The binder covers a surface of a nitroreductase family deazaflavin-dependent oxidoreductase from Actinomycetota, comprising an acidic loop, the helix before it, neighbouring strands and part of the N-terminal helix. All structures and binding outcomes described here are computed, not measured.

Target sequence: MPMPKWWGHVNKRVFNPLTMALGKSPVLIHVGRVSGATYRTPLDAHPVDGGYLFILVYGSGSDWVRNVLAAGGARLRVDGREVELAAPRLLGEAEAFRALSEEVTRPPRLLRITEFLRMDLVTA

Starting antibody Fv: VH: EVQLVESGGGLVQPGGSLRLSCAASGFTVSDYPIHWVRKAPGKGLEWVARINLQQGSTRYADSVKGRFTISADTSKNTAYLQMNSLRAEDTAVYYCSRPLSTSQPALAYWGQGTLVTVSS VL: DIQMTQSPSSLSASVGDRVTITCRASQDIYIYLAWYQEKPGKAPKLLIYSASTLQSGVPSRFSGSRSGTDFTLTISSLQPEDFATYYCQQSKKSPLTFGQGTKVEIK

Predicted starting complex, target first:
Amino acid sequence: MPMPKWWGHVNKRVFNPLTMALGKSPVLIHVGRVSGATYRTPLDAHPVDGGYLFILVYGSGSDWVRNVLAAGGARLRVDGREVELAAPRLLGEAEAFRALSEEVTRPPRLLRITEFLRMDLVTA
Amino acid sequence: EVQLVESGGGLVQPGGSLRLSCAASGFTVSDYPIHWVRKAPGKGLEWVARINLQQGSTRYADSVKGRFTISADTSKNTAYLQMNSLRAEDTAVYYCSRPLSTSQPALAYWGQGTLVTVSS
Amino acid sequence: DIQMTQSPSSLSASVGDRVTITCRASQDIYIYLAWYQEKPGKAPKLLIYSASTLQSGVPSRFSGSRSGTDFTLTISSLQPEDFATYYCQQSKKSPLTFGQGTKVEIK
Repeated sequence: MPMPKWWGHVNKRVFNPLTMALGKSPVLIHVGRVSGATYRTPLDAHPVDGGYLFILVYGSGSDWVRNVLAAGGARLRVDGREVELAAPRLLGEAEAFRALSEEVTRPPRLLRITEFLRMDLVTA
Repeated sequence: EVQLVESGGGLVQPGGSLRLSCAASGFTVSDYPIHWVRKAPGKGLEWVARINLQQGSTRYADSVKGRFTISADTSKNTAYLQMNSLRAEDTAVYYCSRPLSTSQPALAYWGQGTLVTVSS
Repeated sequence: DIQMTQSPSSLSASVGDRVTITCRASQDIYIYLAWYQEKPGKAPKLLIYSASTLQSGVPSRFSGSRSGTDFTLTISSLQPEDFATYYCQQSKKSPLTFGQGTKVEIK
């Protein structure tokens, strides 16, 4: 089934290198589970109570997700600030959508995105 | 630069119709939800409607449901509010607005507003 | 529908005063609370989003906090340009709803 046109717009915004260079979208800063190197991945980060929630468009098998799970966290650059995130865990659709606002743009139900990741803010 | 410019306000009799336009620049209306918010004289802010083209969904306040229709024309980068069966209580300045991002629903960008007066 | 109860409806304060405005949601809205400033003849201006995050370009004298369903906007040292009406708004669930507003008058 072909991807809807709007999905291309979401991907361009989340993963657009120019947007990342200008600091317009959130950027996850994570450590390679094999290399130990620092990687920066532009993505949507949805604020929820006590942390951030991530819609896993490419599933939990993606490198950044596996890196975050292996490291037990990551840093997130958002709104001109860096925050530390911990306690990464996968969520199902029902729990994820209970936490998200109805006004957050969501993937089409036809794409059957079923994996979500939550991380908690490390509070000072 | 993100800009929103409302137009189409004016004087109309009760039971009449009016269509407001929200011309967007600096972003594409298919990429973000577009909202209408109104402020009646001597009253507070009231959310009216939202269109989200990415989700193919619209939402309305109960006070306008069945009378108002929100839509958009991507070729003109413009959202619309069709207002039918207008009542005196619909008299207000109408703003269109866009959230900060697709993941942050707070309304960060606003037009200047357009006045709708419903009077016999 | 989620009701937003804002208080006080108006207040008078002097330049330099600490001003506190509160807003209560009728059910859990998590962090989906924004604060807006409105001046006569002008569109609303976003001050605070996600309950406590300061919008770009907003002076640091503005802050927001949350305790459960109770939300607070604080102006630490009131300035003459802060004469305005302030609204909270929840964006957790449609229909989006605003508080009734708080008019801040400078003595």

Numbering is sequential along each chain. Binder residues are marked VH or VL, and unmarked residues belong to the target. At the start, VL CDR3 runs along the segment from Arg98 to Glu103, VL CDR1 lies over Pro47 to Asp49, and VH CDR2 meets Glu103 and Thr105. Each mutant is made from and compared with the template, the best design so far.

The first mutant combines VH p.Tyr32Gln and VH p.Gln54Trp. The CDR1 tyrosine has no consistent target contact, while the CDR2 glutamine rests against Trp6 and Thr105. The mutant performs about as well as the template in silico and is not retained. VH Gln32 also lacks a steady contact, and VH Trp54 spreads over His9, Val10, Arg13 and Thr105. Covering more of this helix with a large ring brings no evident benefit in this pairing.

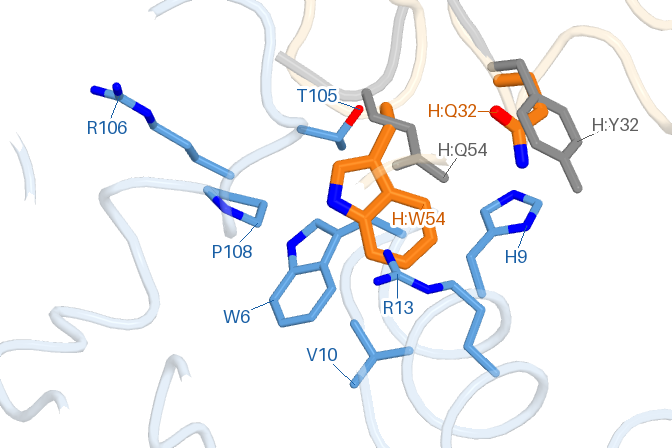
VH p.Gln54Trp and VH p.Tyr32Gln with Trp6, His9, Arg13 and Thr105; old side chains are gray, new ones orange and target residues blue. Only one of the repeated predictions is pictured each time, with dashes for its possible hydrogen bonds; the text follows the consensus of the predictions, so the two can differ.

VL p.Ser91Tyr and VL p.Leu96Tyr both alter CDR3, where the serine backbone hydrogen-bonds to Ser101 and the leucine lies against Glu103. The pair is predicted to stabilize the complex, and this mutant becomes the template. VL Tyr91 keeps the backbone bond, while VL Tyr96 and VH His35 both gain hydrogen bonds to Glu103. VH Gln54 and VH Thr102 lose contacts with Thr105. Polar partners around the Glu103 carboxylate plausibly help, although the effects of the two replacements are not separated.

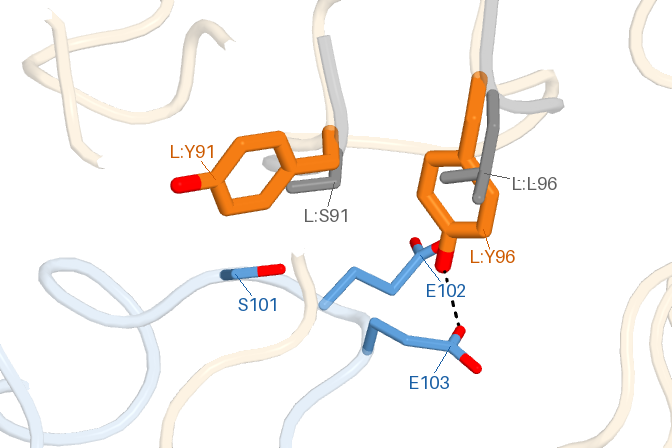
VL p.Leu96Tyr and VL p.Ser91Tyr with Ser101, Glu102 and Glu103.

VH p.Gln55Asp changes a CDR2 residue touching Thr105 and Arg106, and VH p.Ser103Thr changes a CDR3 residue that touches His46 and hydrogen-bonds to the Ala45 backbone. This mutant outperforms the template in silico, so both replacements are carried forward. VH Asp55 touches only Thr105. VH Thr103 preserves the serine's interactions and also fits against Asp44 and Ala45, although VH Thr102 loses a hydrogen bond to Asp44. The added methyl group may improve the fit, but the aspartate could equally be responsible.

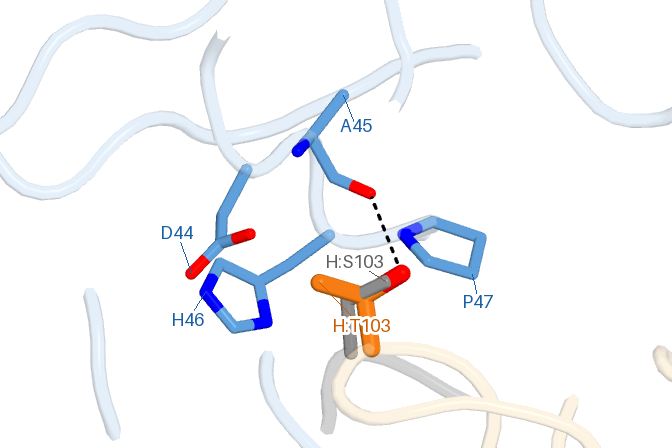
VH p.Ser103Thr with Asp44, Ala45, His46 and Pro47.

In the two CDR3 loops, VH p.Pro105Ala replaces a proline lying against Glu103, and VL p.Tyr91Ser removes the tyrosine whose backbone bonds to Ser101. The mutant is expected to be a weaker binder and is set aside. Both contacts survive, though VL Tyr32 no longer rests on Ala99. The direct contacts do not explain the decline; either ring may help hold the loops in shape.

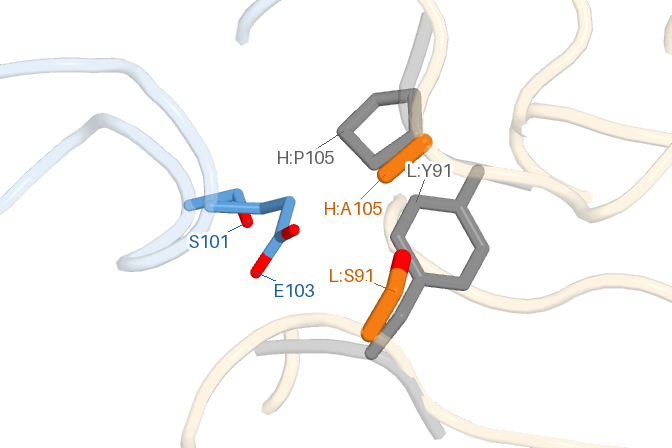
VL p.Tyr91Ser and VH p.Pro105Ala with Ser101 and Glu103.

VH p.Gly26Arg, at a CDR1 position with no stable target contact, is paired with VL p.Ser50Phe, at a CDR2 position that grazes Pro47. By the score, the mutant is about level with the template, which stays. The arginine finds no steady partner, while the phenylalanine settles against Pro47. Asp79 exchanges a hydrogen bond with VL Tyr49 for one with VH Gln104. The added nonpolar contact appears to offer little net advantage.

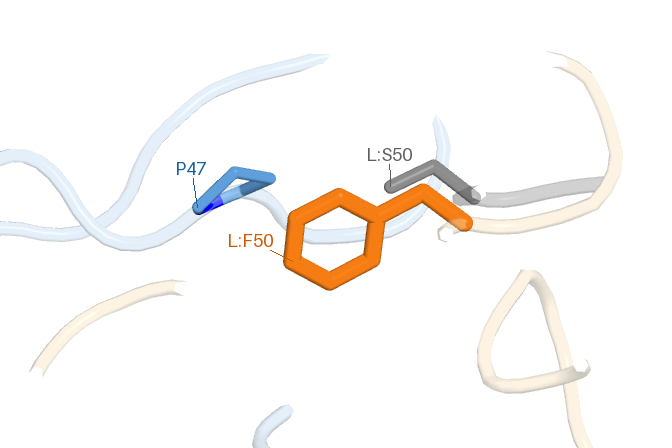
VL p.Ser50Phe with Pro47.

The next mutant carries VL p.Ile31Val and VL p.Tyr91Ser. The CDR1 isoleucine covers Pro47, Val48 and Asp49, and the tyrosine backbone bonds to Ser101. The combination is predicted to destabilize the complex and is dropped. Both new residues keep these contacts, but VH His35 loses its bond to Glu103 and VL Tyr32 shifts its bonding from Ala99 to Ser101. A second decline involving VL Ser91 suggests that the tyrosine supports neighbouring residues, although the shorter valine may contribute.

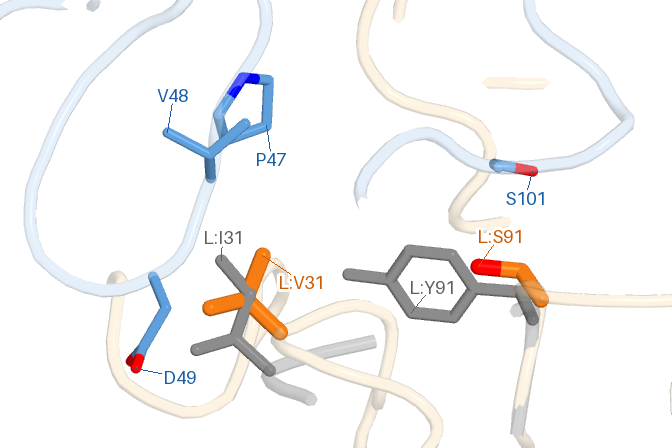
VL p.Ile31Val and VL p.Tyr91Ser with Pro47, Val48, Asp49 and Ser101.

VH p.Thr103Ser reverses the earlier replacement against Asp44, Ala45 and His46, while VL p.Lys93Ile changes a CDR3 lysine in marginal contact with Glu102. Predicted stability is essentially unchanged, and the template is kept. The serine retains the Ala45 backbone bond and the His46 contact, and the isoleucine remains peripheral. The extra packing of the threonine therefore seems dispensable, unless the two replacements offset each other.

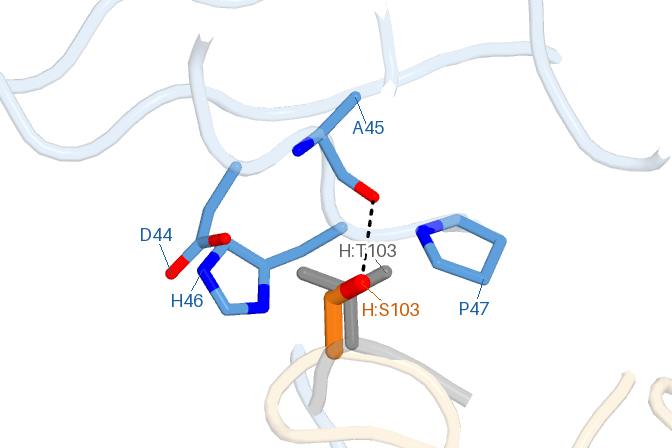
VH p.Thr103Ser with Asp44, Ala45, His46 and Pro47.

VH p.Gln104Ser and VL p.Lys92Leu again alter both CDR3 loops. The glutamine only brushes Pro47, whereas the lysine hydrogen-bonds to the backbone of Arg98 and Leu100 and makes a main-chain bond with Glu102. The mutant underperforms by a wide margin in silico and is discarded. VH Ser104 still brushes Pro47, but VL Leu92 keeps only the main-chain bond. The likely cost is the lysine's ammonium group, which suits the carbonyl oxygens exposed at the end of a helix.

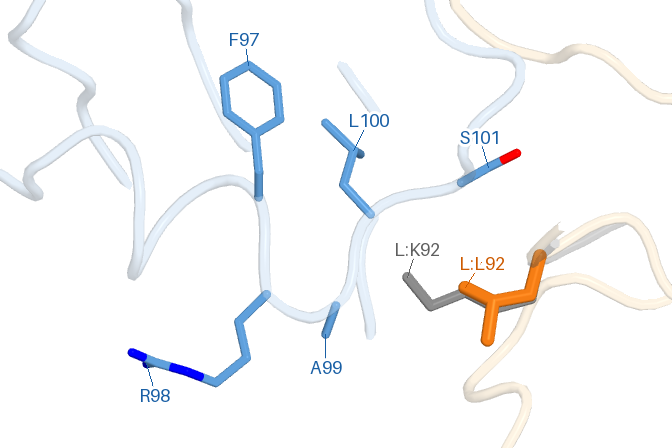
VL p.Lys92Leu with the segment from Phe97 to Ser101.

VH p.Pro33Ala in CDR1 and VL p.Thr53Leu in CDR2 replace residues that lightly touch Glu103 and Arg81, respectively. The mutant is expected to be a stronger binder and becomes the template. The alanine remains marginal, while the leucine lies against Arg81. Elsewhere, VH Asp31 gains a hydrogen bond to His9 and a salt bridge with Lys12, VH Gln54 meets His9, and VL Tyr49 loses its bond to Asp79. Leucine may suit the aliphatic stem of the arginine, and removing the proline may let VH CDR1 settle against the helix; either could account for the gain.

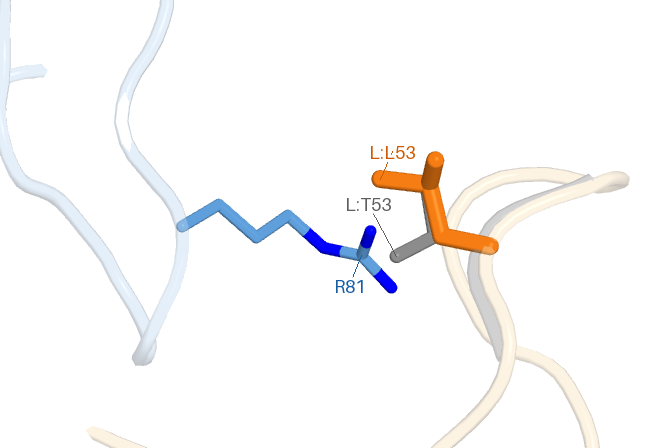
VL p.Thr53Leu with Arg81.

VH p.Ser30Gly changes a CDR1 residue whose backbone bonds to His9, and VL p.Tyr49Phe changes a framework residue hydrogen-bonded to Arg81. The mutant is comparable by the score, leaving the template in place. The glycine scarcely reaches His9, and the phenylalanine rests on Asp79. Neither hydrogen bond appears essential, perhaps because water can substitute for them.

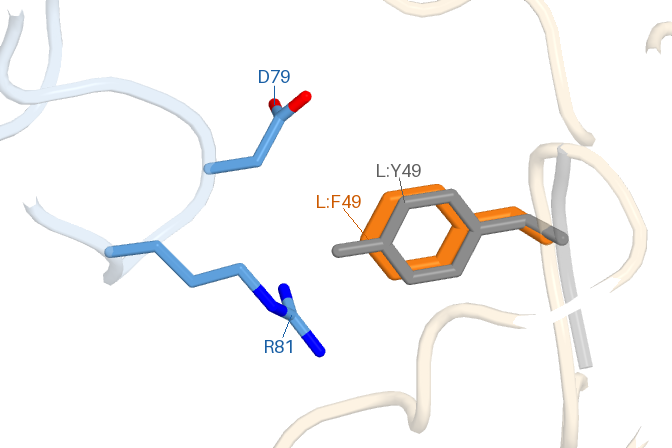
VL p.Tyr49Phe with Asp79 and Arg81.

Within CDR3, VL p.Lys92Thr replaces the lysine bonded to Arg98 and Leu100, and VL p.Ser94Lys replaces a serine that bonds to Glu102 through both backbone and side chain. The pair is predicted to destabilize the complex severely and is not adopted. VL Thr92 keeps only its main-chain bond with Glu102. VL Lys94 retains the backbone bond and forms a salt bridge with Glu102, but VH Arg59 loses its own bridge to that residue, and VH His35 its bond to Glu103. The new ion pair may merely displace another, leaving the loss at the helix end uncompensated.

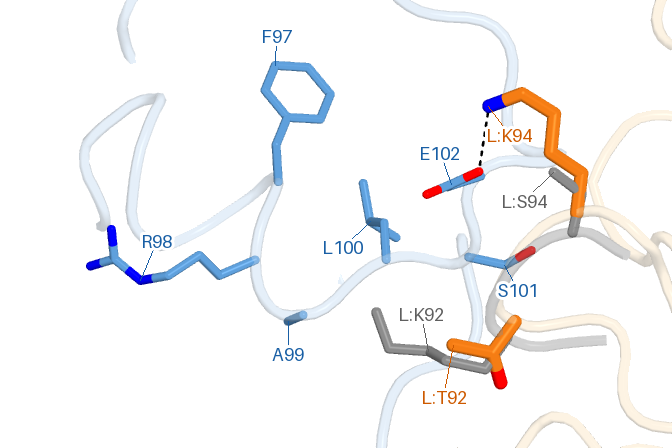
VL p.Lys92Thr and VL p.Ser94Lys with the segment from Phe97 to Glu102.

VL p.Tyr32Leu is combined with VL p.Tyr49Gln. The CDR1 tyrosine bonds to the backbone of Pro47 and Ala99 and lies against Leu100 and Ser101; the framework tyrosine bonds to Arg81. This mutant is inferior by the score, so the template stands. The leucine preserves the packing without the hydrogen bonds, the glutamine has no lasting contact, and VL Leu53 and VL Leu54 lose their interactions with Arg81. Since phenylalanine was tolerated at VL position 49, loss of that ring or of the VL Tyr32 hydroxyl is a plausible cause.

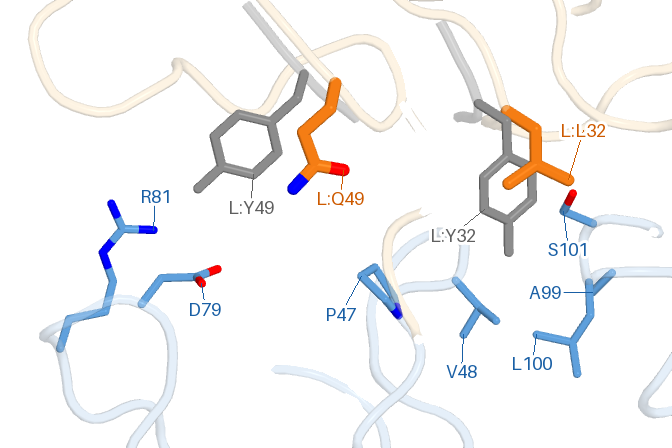
VL p.Tyr32Leu and VL p.Tyr49Gln with Pro47, Asp79, Arg81 and Ala99 to Ser101.

VL p.Ile31Arg and VL p.Tyr96Arg replace the isoleucine over Pro47 to Asp49 and the tyrosine bonded to Glu103. A much weaker binder is expected, and neither replacement is kept. VL Arg31 touches only Asp49. VL Arg96 forms a salt bridge with Glu103, but the VH His35 bond and VH Arg50 packing there disappear, as does the bridge from VH Arg59 to Glu102. An additional cation probably disturbs a site already served by arginines, and reduced strand coverage may add to the cost.

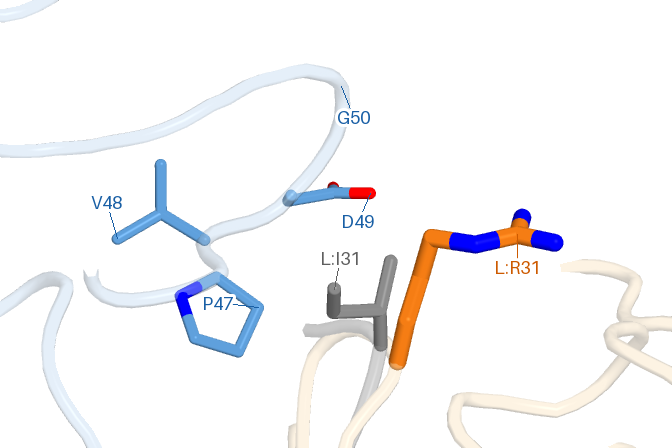
VL p.Ile31Arg with Pro47, Val48, Asp49 and Gly50.

VL p.Leu53Lys changes the leucine against Arg81, together with VL p.Tyr91Ser at the backbone contact with Ser101. The mutant underperforms in silico and is not carried forward. The serine keeps that backbone bond, but the lysine only skims Tyr52 and Asp79. Hydrogen bonds from VL Tyr49 and VL Leu54 to Arg81, and from VH Ser101 to Asp79, are lost. Repulsion between the lysine and Arg81 is plausible, though VL Ser91 also accompanies two earlier declines.

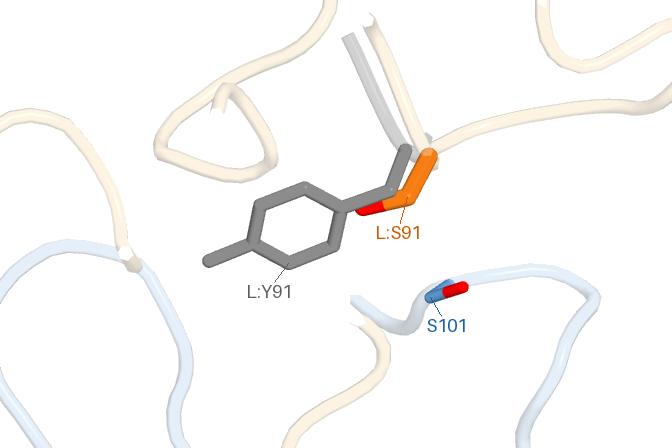
VL p.Tyr91Ser with Ser101.

VH p.Thr103Ser, at the contact with Asp44 to His46, is next paired with VL p.Lys92His, at the bonds to Arg98 and Leu100. By the score the mutant is far inferior, and the template is unchanged. The serine still engages Ala45 and His46. The histidine bonds to the backbone of Ala99 and Leu100 and keeps the Glu102 main-chain bond, but misses Arg98. Because VH Ser103 was tolerated earlier, the histidine is the likelier cause, perhaps lacking the reach and charge of lysine.

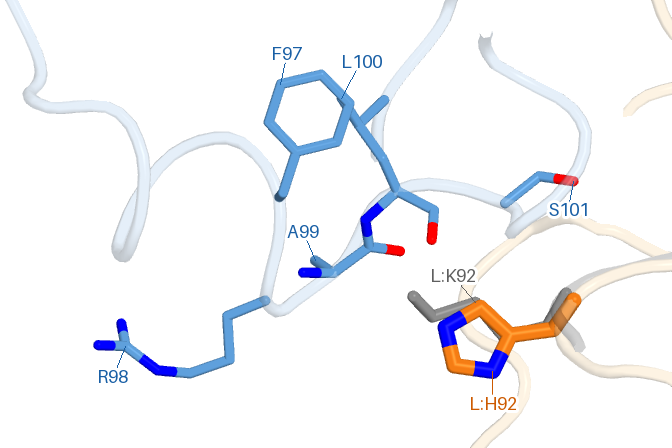
VL p.Lys92His with the segment from Phe97 to Ser101.

VH p.Asp31Gln replaces the CDR1 partner of His9 and Lys12, and VH p.Arg59Lys replaces the CDR2 arginine paired with Glu102. Predicted binding is about the same, and the template is retained. The glutamine gives up both interactions and only grazes Thr19, while the lysine maintains the salt bridge. This suggests that these helix contacts contribute little and that either cation can serve Glu102 from this position.

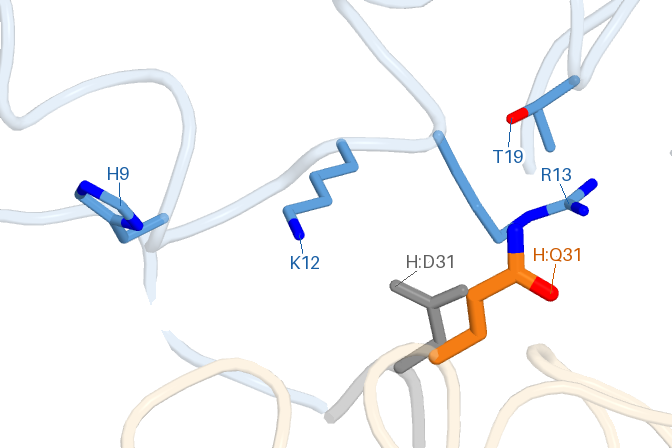
VH p.Asp31Gln with His9, Lys12, Arg13 and Thr19.

The best design overall carries VH p.Pro33Ala, VH p.Gln55Asp, VH p.Ser103Thr, VL p.Thr53Leu, VL p.Ser91Tyr and VL p.Leu96Tyr. It far outperforms the starting Fv in silico, and its interface is predicted with confidence.

Its sequence: VH: EVQLVESGGGLVQPGGSLRLSCAASGFTVSDYAIHWVRKAPGKGLEWVARINLQDGSTRYADSVKGRFTISADTSKNTAYLQMNSLRAEDTAVYYCSRPLSTTQPALAYWGQGTLVTVSS VL: DIQMTQSPSSLSASVGDRVTITCRASQDIYIYLAWYQEKPGKAPKLLIYSASLLQSGVPSRFSGSRSGTDFTLTISSLQPEDFATYYCQQYKKSPYTFGQGTKVEIK

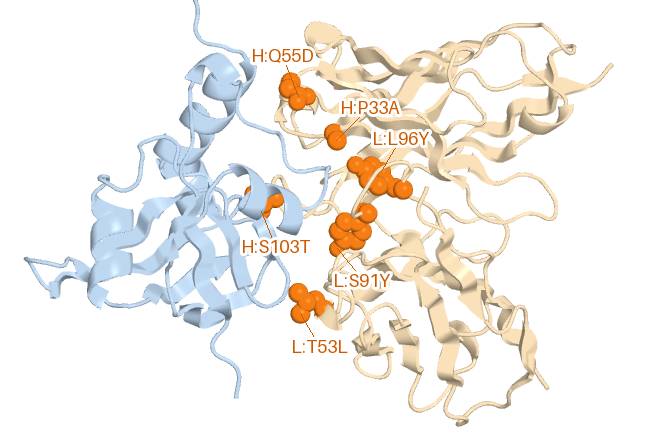
The whole final complex, with the target pale blue, the binder pale orange and side chains that differ from the start as orange spheres.

The predictions favor a binder centred on the segment from Arg98 to Glu103. The clearest preference is for lysine at VL position 92, facing the backbone at the helix end; mutants with leucine, threonine or histidine there all fare far worse, although each has a second replacement. Glu103 is best served by hydrogen bonds from VL Tyr96 and VH His35 alongside VH Arg50, and Glu102 by VL Ser94 and a cation at VH position 59. Tyrosine is favored at VL position 32 for its bonds to the target backbone, and at VL position 91 possibly for structural support.

Around this core, the predictions favor aliphatic side chains at VL positions 31 and 53, against Pro47 to Asp49 and Arg81 respectively, an aromatic ring at VL position 49, and a small hydroxyl residue at VH position 103. Changes facing the N-terminal helix appear to matter less. The replacements to avoid are those that strip hydrogen-bond donors from the helix end, or that add cations beside Arg81 or beside acidic residues that already have a salt-bridge partner.